# Reshaping a minibinder against a Hyloidea lipocalin-family protein

The surface this binder covered was a short, largely hydrophobic helix and the loops around it, with a basic patch at one edge. It belongs to a lipocalin/cytosolic fatty-acid binding domain-containing protein from Hyloidea.

Target sequence: MSDISAAQPSLLYKGGCSPHFCHCLQPTSSPLLRTAPLLTATMCEEMCGMWKLTENNADDFNKYMEICGVSFLTRQAARHLRPDMDISVNNGEWCIKTMSTFKNTELKFKLGEEFEECTADGRKVQALLTFENGVLIHKQKWDGKESKITRELKDGRLVTTCSIDDASCVRVYDKK

Starting binder, a helical design of 69 residues: DDDDADDDEEDREVIRVVIIIMKNFRKGEVSVEDAIDILEEILPYVGNPYLARLIRRVIAILRRRRRQQ

Predicted structure:
């Protein structure tokens, strides 16, 4: 009975584990997810580095871009591009650079924070990136549309999936 | 003014696309066959007759190089 006041340290611990701790850490009852911060950090580190696009379905990517509103001429130029991608994370700030003969882009962000993104094709979108179960999830919203780009490691390869409406494409990068 | 501005932007986009294709061809990132295919695919959508003629000449040059390989 008198220990009700002594339970304050447990309440402080619960208060100390605020939702701001890490956006990719969802509260669960699973003991495996209690180690998610360490697994997430390892998966983030393994995503870092220089990557080269090596697999792409041109028709699938063309359809994705068409629904996004990318011009026909730009889509034709893009069919044969094999961009490099450089991923880094410093003090919780991500940087994803994409380098191609069409255009170089740089995306800097913190997980869970919405921002305005200007895409390589010139769209201005509201972007939100989260990291969940080893998957970097990039949501883009503009003009009543929503696109989702996921990035994850599979067998040492960076597998990117772009989707909008019922269209999707998979683009695979290999470490340079 | 307004219609002329749209035509100019279309022309600039065509020129930009051709330059990108030829740069990637010179770098070996686009095969001669792919360069020809892309240029032939965009040609019907080029409204400017002088640009269309230029693109046909580029295609002819690329076809000559293909025969040499």
């Amino acid at each position: 009975m008198s220990d009700i006041s002594a339970a304050q340290p447990s309440l402080l611990y619960k208060g100390g584990c605020s939702p701001h701790f890490c956006h990719c850490l969802q509260p669960t009852s699973s003991p495996l997810l209690r180690t998610a911060p360490l697994l997430t950090a390892t998966m983030c580190e393994e995503m870092c580095g220089m990557w080269k696009l090596t697999e792409n379905n041109a028709d699938d990517f063309n359809k994705y871009m068409e629904i996004c509103g990318v011009s026909f001429l730009t889509r034709q130029a893009a069919r044969h591009l094999r961009p490099d991608m450089d991923i880094s994370v410093n003090n919780g700030e991500w940087c994803i650079k994409t380098m191609s003969t069409f255009k170089n882009t740089e995306l800097k962000f913190k997980l869970g924070e919405e921002f305005e993104e200007c895409t390589a094709d010139g769209r201005k979108v509201q972007a939100l990136l989260t990291f969940e179960n080893g998957v970097l999830i990039h949501k883009q919203k503009w003009d009543g549309k929503e696109s989702k780009i996921t990035r994850e490691l599979k067998d040492g390869r960076l597998v990117t999936t772009c989707s909008i409406d019922d269209a999707s494409c998979v683009r695979v990068y290999d470490k340079k | 003014d307004d219609d002329d501005a749209d035509d100019d932007e279309e022309d600039r986009e065509v020129i930009r696309v051709v330059i990108i294709i030829m740069k990637n061809f010179r770098k070996g990132e686009v095969s001669v066959e792919d360069a020809i295919d892309i240029l032939e695919e965009i040609l019907p959508y080029v409204g400017n007759p002088y640009l269309a003629r230029l693109i046909r000449r580029v295609i002819a040059i690329l076809r000559r190089r293909r025969r040499q390989q």

On the target, the helix presented Phe72, Leu73, Thr74, Gln76 and Ala77, the loops added Ser71, His80, Leu81, Arg82, Thr101 and Phe102, and a strand supplied Lys52. The binder laid its first two helices across this site. Every structure and outcome here reflects a computational prediction of the interface, not a measurement at the bench.

## Mutant 1: E13H

For the E13H mutant, predicted binding deteriorated. Glu13, on the binder's first helix, had hydrogen-bonded to target Ser71 and Thr74, including the Thr74 backbone, while resting against Leu73. With histidine, the binder could not be placed reliably. A rigid ring may fit this spot less well than a flexible chain. The starting design remained the running best.

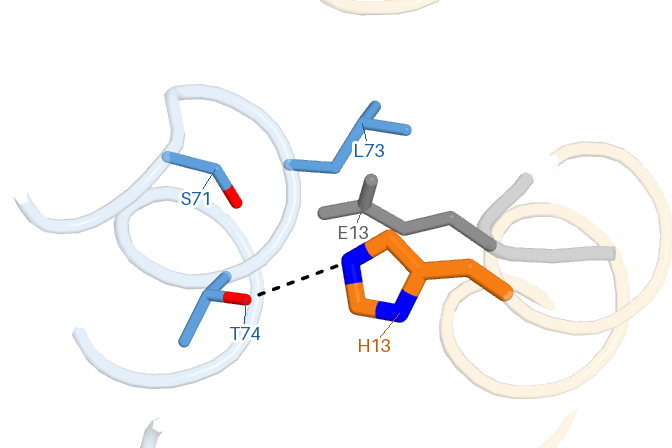
E13H beside target Ser71, Leu73 and Thr74, with the old side chain gray, the new one orange and target residues blue. Here and below, any dashes link polar atoms that lie close in one sampled model; only those that persist from model to model count as bonds in the text.

## Mutant 2: E41N

E41N in the binder strengthened modelled binding and became the running best. On the second helix, glutamate and asparagine alike only grazed target Phe72 and Gln76. Elsewhere, binder Ile20 gained contact with target Thr101, while binder Glu13 lost its hydrogen bonds to Ser71 and the Thr74 backbone. These mixed shifts did not readily explain the gain.

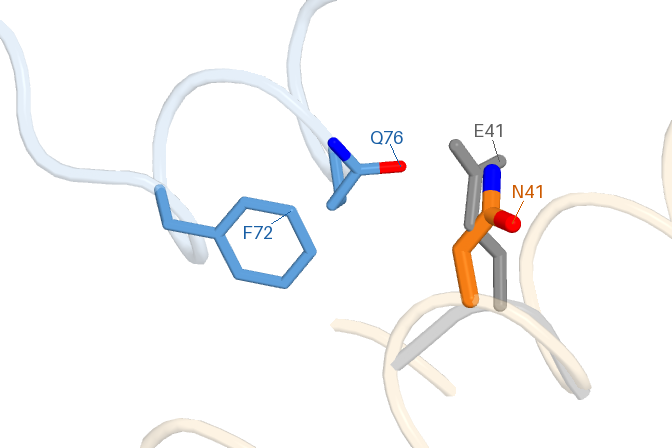
E41N with target Phe72 and Gln76.

## Mutant 3: V14G/I38M

V14G/I38M, compared with the running best, was predicted to reduce affinity and was dropped. Binder Val14 had leaned on target Leu73, and binder Ile38 on Gln76 and His80; the mutant had no dependable placement. Glycine could have loosened the first helix, or methionine could have fitted poorly on the second, but their effects were not separated.

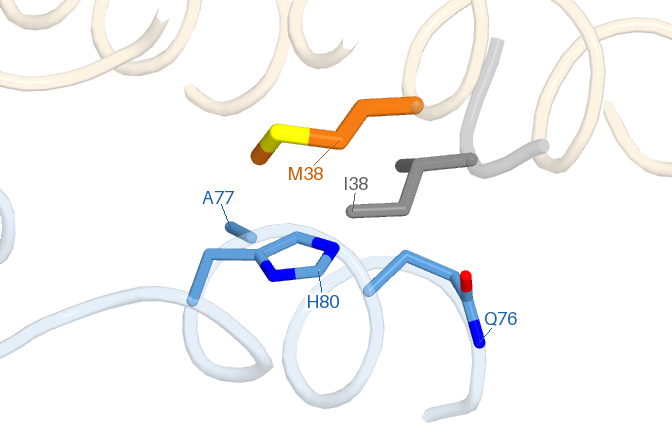
I38M with target Gln76, Ala77 and His80.

## Mutant 4: E29K

With E29K, computed binding deteriorated sharply, and the running best stood. Glu29, in the loop after the binder's first helix, had formed a salt bridge with target Lys52 and lain against Arg82. With lysine, no convincing complex emerged, probably because this basic patch repelled the new positive charge.

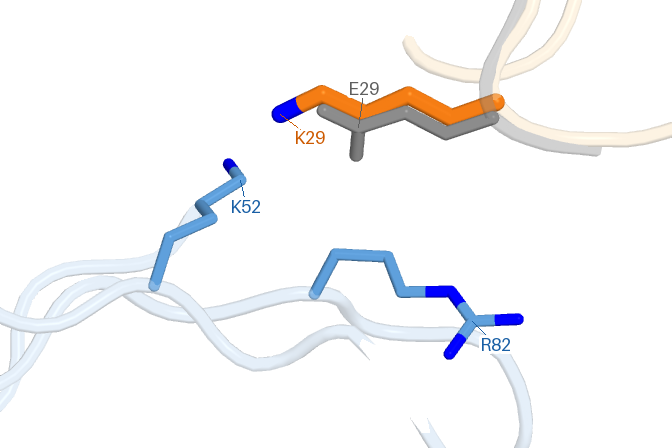
E29K laid onto the earlier design's pose, with target Lys52 and Arg82.

## Mutant 5: I20L

I20L greatly weakened predicted binding and was discarded. Ile20, on the binder's first helix, had nestled among target Ala77, Thr101 and Phe102, whereas leucine left the binding mode uncertain. Leucine has the same volume but branches one carbon farther out, which suggests that this site was sensitive to shape.

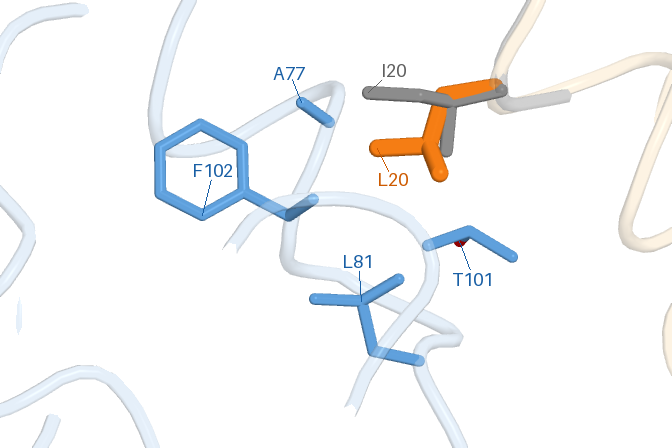
I20L laid onto the earlier design's pose, with target Ala77, Leu81, Thr101 and Phe102.

## Mutant 6: N24L

N24L was predicted to enhance affinity over the running best and was carried forward. On the binder's first helix, Asn24 had touched and hydrogen-bonded to target Thr101. Leucine settled against target Leu81 instead, and binder Lys27 took over bonding to Thr101. Binder Glu13 also regained its bond to target Ser71.

Binder Val17 lost contact with target Ala77, as did binder Asp34 with His80, and the salt bridge to target Lys52 opened. The new hydrophobic pairing and hydrogen bonds plausibly outweighed those losses.

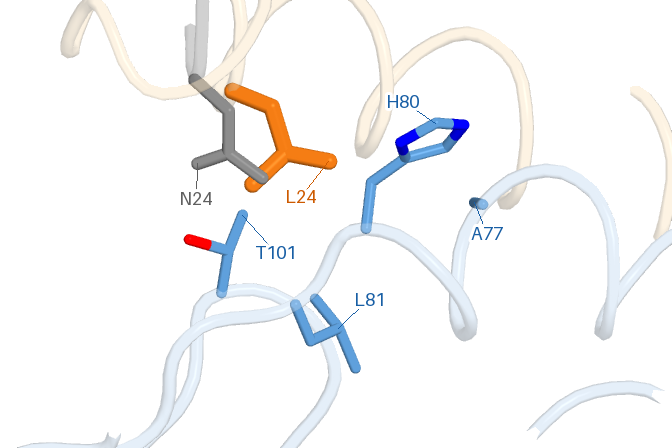
N24L with target Ala77, His80, Leu81 and Thr101.

## Mutant 7: L24Y

For L24Y, modelled binding fell steeply, so leucine stayed. Binder Leu24 had sat against target Leu81, but tyrosine gave no trustworthy arrangement of the two proteins. Its long, rigid ring was perhaps too large for the space.

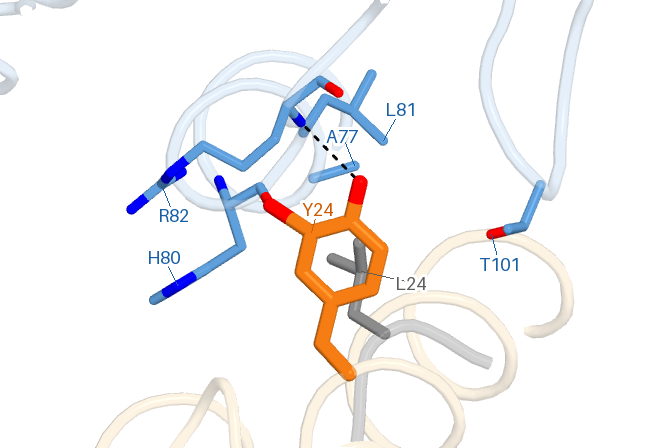
L24Y with target Ala77, His80, Leu81, Arg82 and Thr101.

## Mutant 8: D7N/R63K

D7N/R63K left predicted binding essentially as it was and was not kept. Binder positions 7 and 63, on the first and third helices, made no lasting contact with the target before or after, which probably explains the indifference.

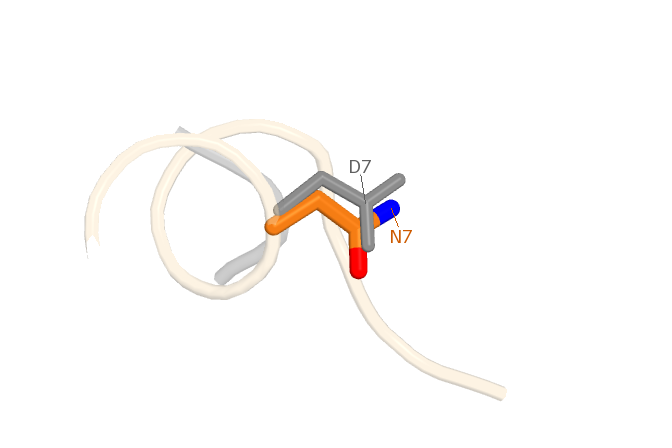
D7N, with no target residue near enough to draw.

## Mutant 9: R16M/I42V

R16M/I42V was computed to raise affinity and became the running best. On the binder's first helix, Arg16 had lacked a steady partner, whereas methionine reached target Phe102, a natural match for a flexible, nonpolar chain. On the second helix, Val42 kept isoleucine's contacts with target Leu73 and Gln76.

Binder Val14 and Asp34 also picked up target Leu73 and His80, respectively, and binder Asn41 gained a hydrogen bond to Gln76. Either replacement, or both, could have been responsible.

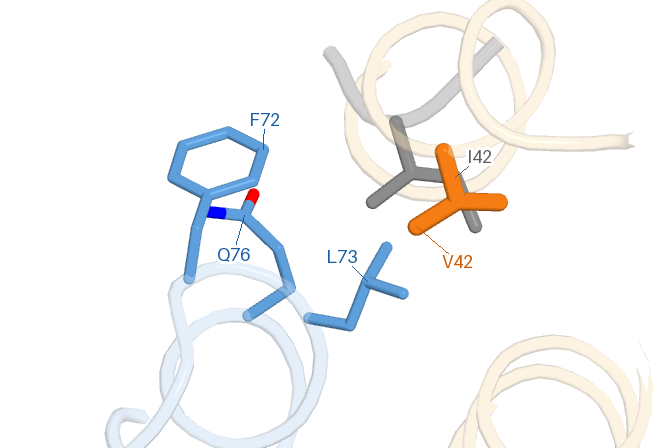
I42V with target Phe72, Leu73 and Gln76.

## Mutant 10: E13F/Y45N

For E13F/Y45N, expected binding worsened greatly, and the pair was rejected. Binder Glu13 had bonded to target Ser71 and Thr74, while Tyr45, on the binder's second helix, had covered Phe72 and Leu73. The mutant found no reliable docking position. A ring at 13 may have crowded a polar spot, and asparagine at 45 may have sacrificed aromatic packing; their shares of the loss were unresolved.

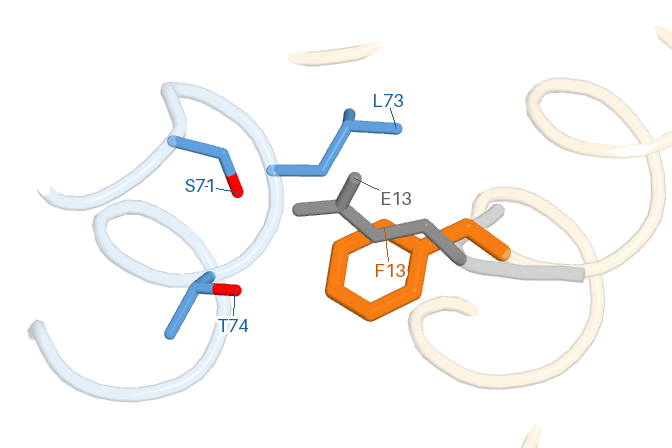
E13F with target Ser71, Leu73 and Thr74.

## Mutant 11: I20V/E33S/I38T

I20V/E33S/I38T strengthened predicted binding, and all three replacements were kept. Binder Val20, smaller than isoleucine but still beta-branched, retained target Ala77 and Phe102 and added Thr101. On the binder's second helix, position 33 remained without a steady partner, and Thr38 only brushed target Gln76 and His80, where isoleucine had pressed on His80.

Binder Met16 and Val17 gained target Ala77 as binder Ile21 lost it, and Val17 also reached Gln76. The first helix may have seated more snugly, though no single replacement could be credited.

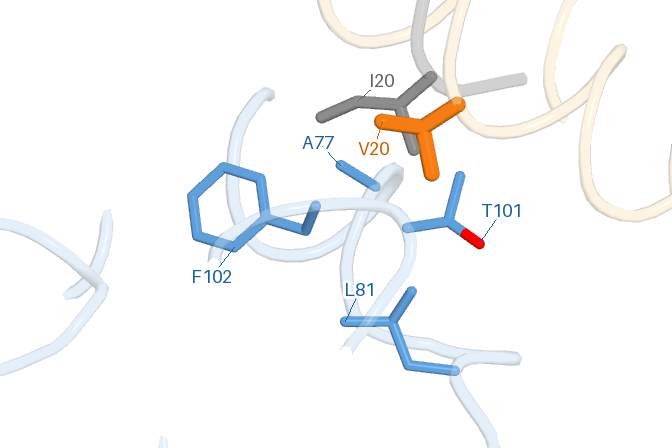
I20V with target Ala77, Leu81, Thr101 and Phe102.

## Mutant 12: E10Y/V20Y/E29K

E10Y/V20Y/E29K, against the running best, was predicted to reduce affinity severely and was abandoned. Binder Glu10 had skimmed target Leu73, binder Val20 had fitted among Ala77, Thr101 and Phe102, and binder Glu29 had hovered by Lys52 and Arg82. No credible complex remained. E29K had already been harmful alone, and tyrosine probably overfilled the site at 20, while the effect of E10Y was unknown.

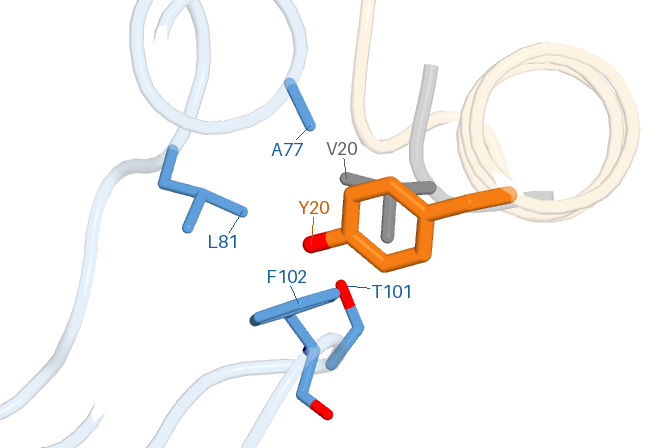
V20Y with target Ala77, Leu81, Thr101 and Phe102.

## Mutant 13: E29Q

For E29Q, modelled binding persisted about unchanged, and glutamate was retained. Glutamine traded faint contacts with target Lys52 and Arg82 for an equally faint one with Thr101, which lost its hydrogen bond to binder Lys27. Negative charge thus seemed dispensable here, supporting repulsion as the reason lysine had fared badly.

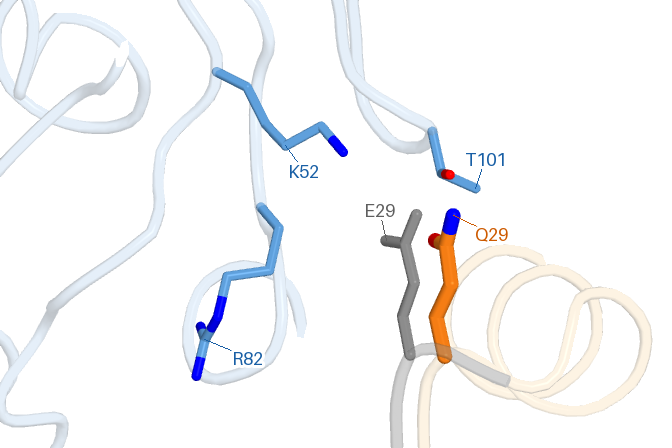
E29Q with target Lys52, Arg82 and Thr101.

## Mutant 14: D1Q/E9R

D1Q/E9R made no real difference to computed binding and was not adopted. Position 1, at the binder's tip, and position 9, on its first helix, had no persistent target contacts in either design, so the target presumably felt little of the charge change.

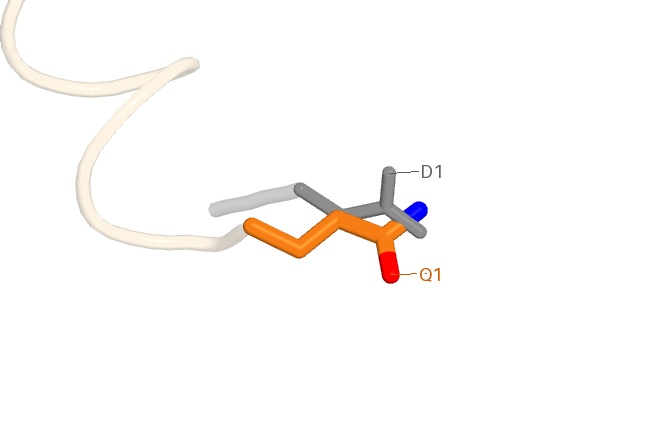
D1Q, with no target residue close enough to show.

## Mutant 15: E13Q

E13Q was predicted to roughly preserve affinity, leaving the running best in place. Binder Gln13 still lay against target Leu73 but lost the hydrogen bonds to Ser71 and Thr74, while binder Glu10 closed onto Leu73. Those bonds were apparently not essential, so histidine's earlier trouble more likely came from its shape.

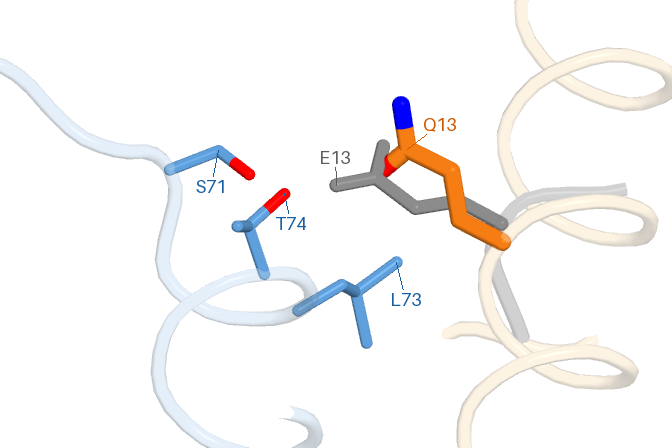
E13Q with target Ser71, Leu73 and Thr74.

## Mutant 16: D1Q/E10L/R67A

For D1Q/E10L/R67A, predicted binding stayed much the same, and the replacements were not kept. Leucine at binder position 10 only skirted target Leu73, as glutamate had, and was probably too peripheral to bury much surface. Binder positions 1 and 67 formed no stable contacts either way.

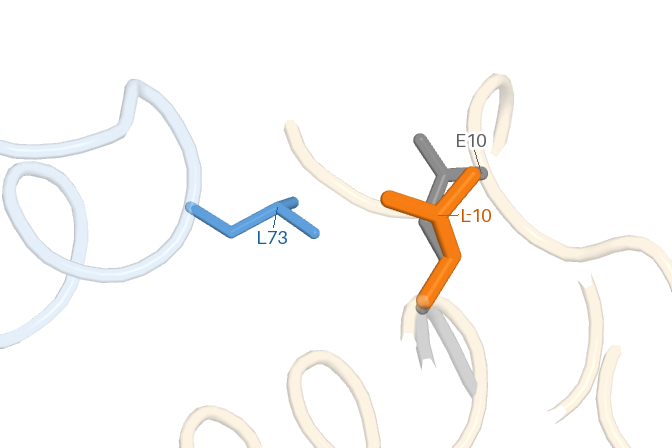
E10L with target Leu73.

## What this target wants from a binder

The best design was mutant 11, carrying R16M/I20V/N24L/E33S/I38T/E41N/I42V. Its predicted binding was far better than the starting design's, and its interface was modelled with confidence.

Final sequence: DDDDADDDEEDREVIMVVIVIMKLFRKGEVSVSDAIDTLENVLPYVGNPYLARLIRRVIAILRRRRRQQ

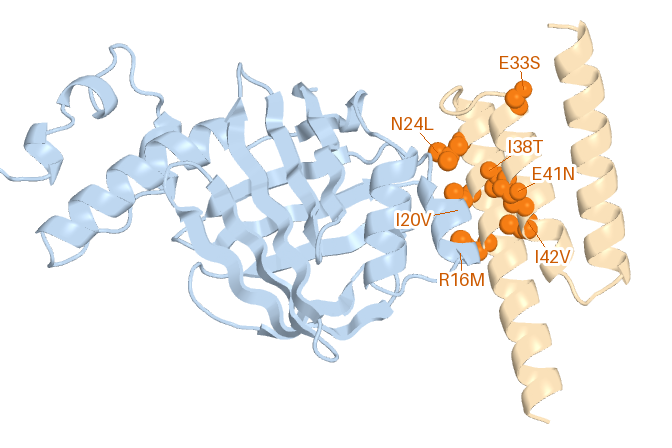
The final complex, with the target pale blue, the binder pale orange and side chains that differ from the start as orange spheres.

The predictions favored a nonpolar face of modest side chains on the binder's first helix, with Val14, Met16, Val17 and Val20 covering target Leu73, Ala77 and Phe102. Binder position 20 did best with a beta-branched residue, valine or isoleucine, and position 24 with leucine against target His80 and Leu81. On the binder's second helix, compact Val42 and aromatic Tyr45 together covered target Phe72, Leu73 and Gln76.

Around that core, the favored design offered hydrogen bonds from binder Asn41 to target Gln76, from binder Lys27 to Thr101, and from binder Glu13 to Ser71 and Thr74. Glutamine served about as well as glutamate at binder positions 13 and 29. The predictions argued against rings at 13, leucine and probably larger residues at 20, tyrosine at 24, and a positive charge at 29 facing target Lys52 and Arg82.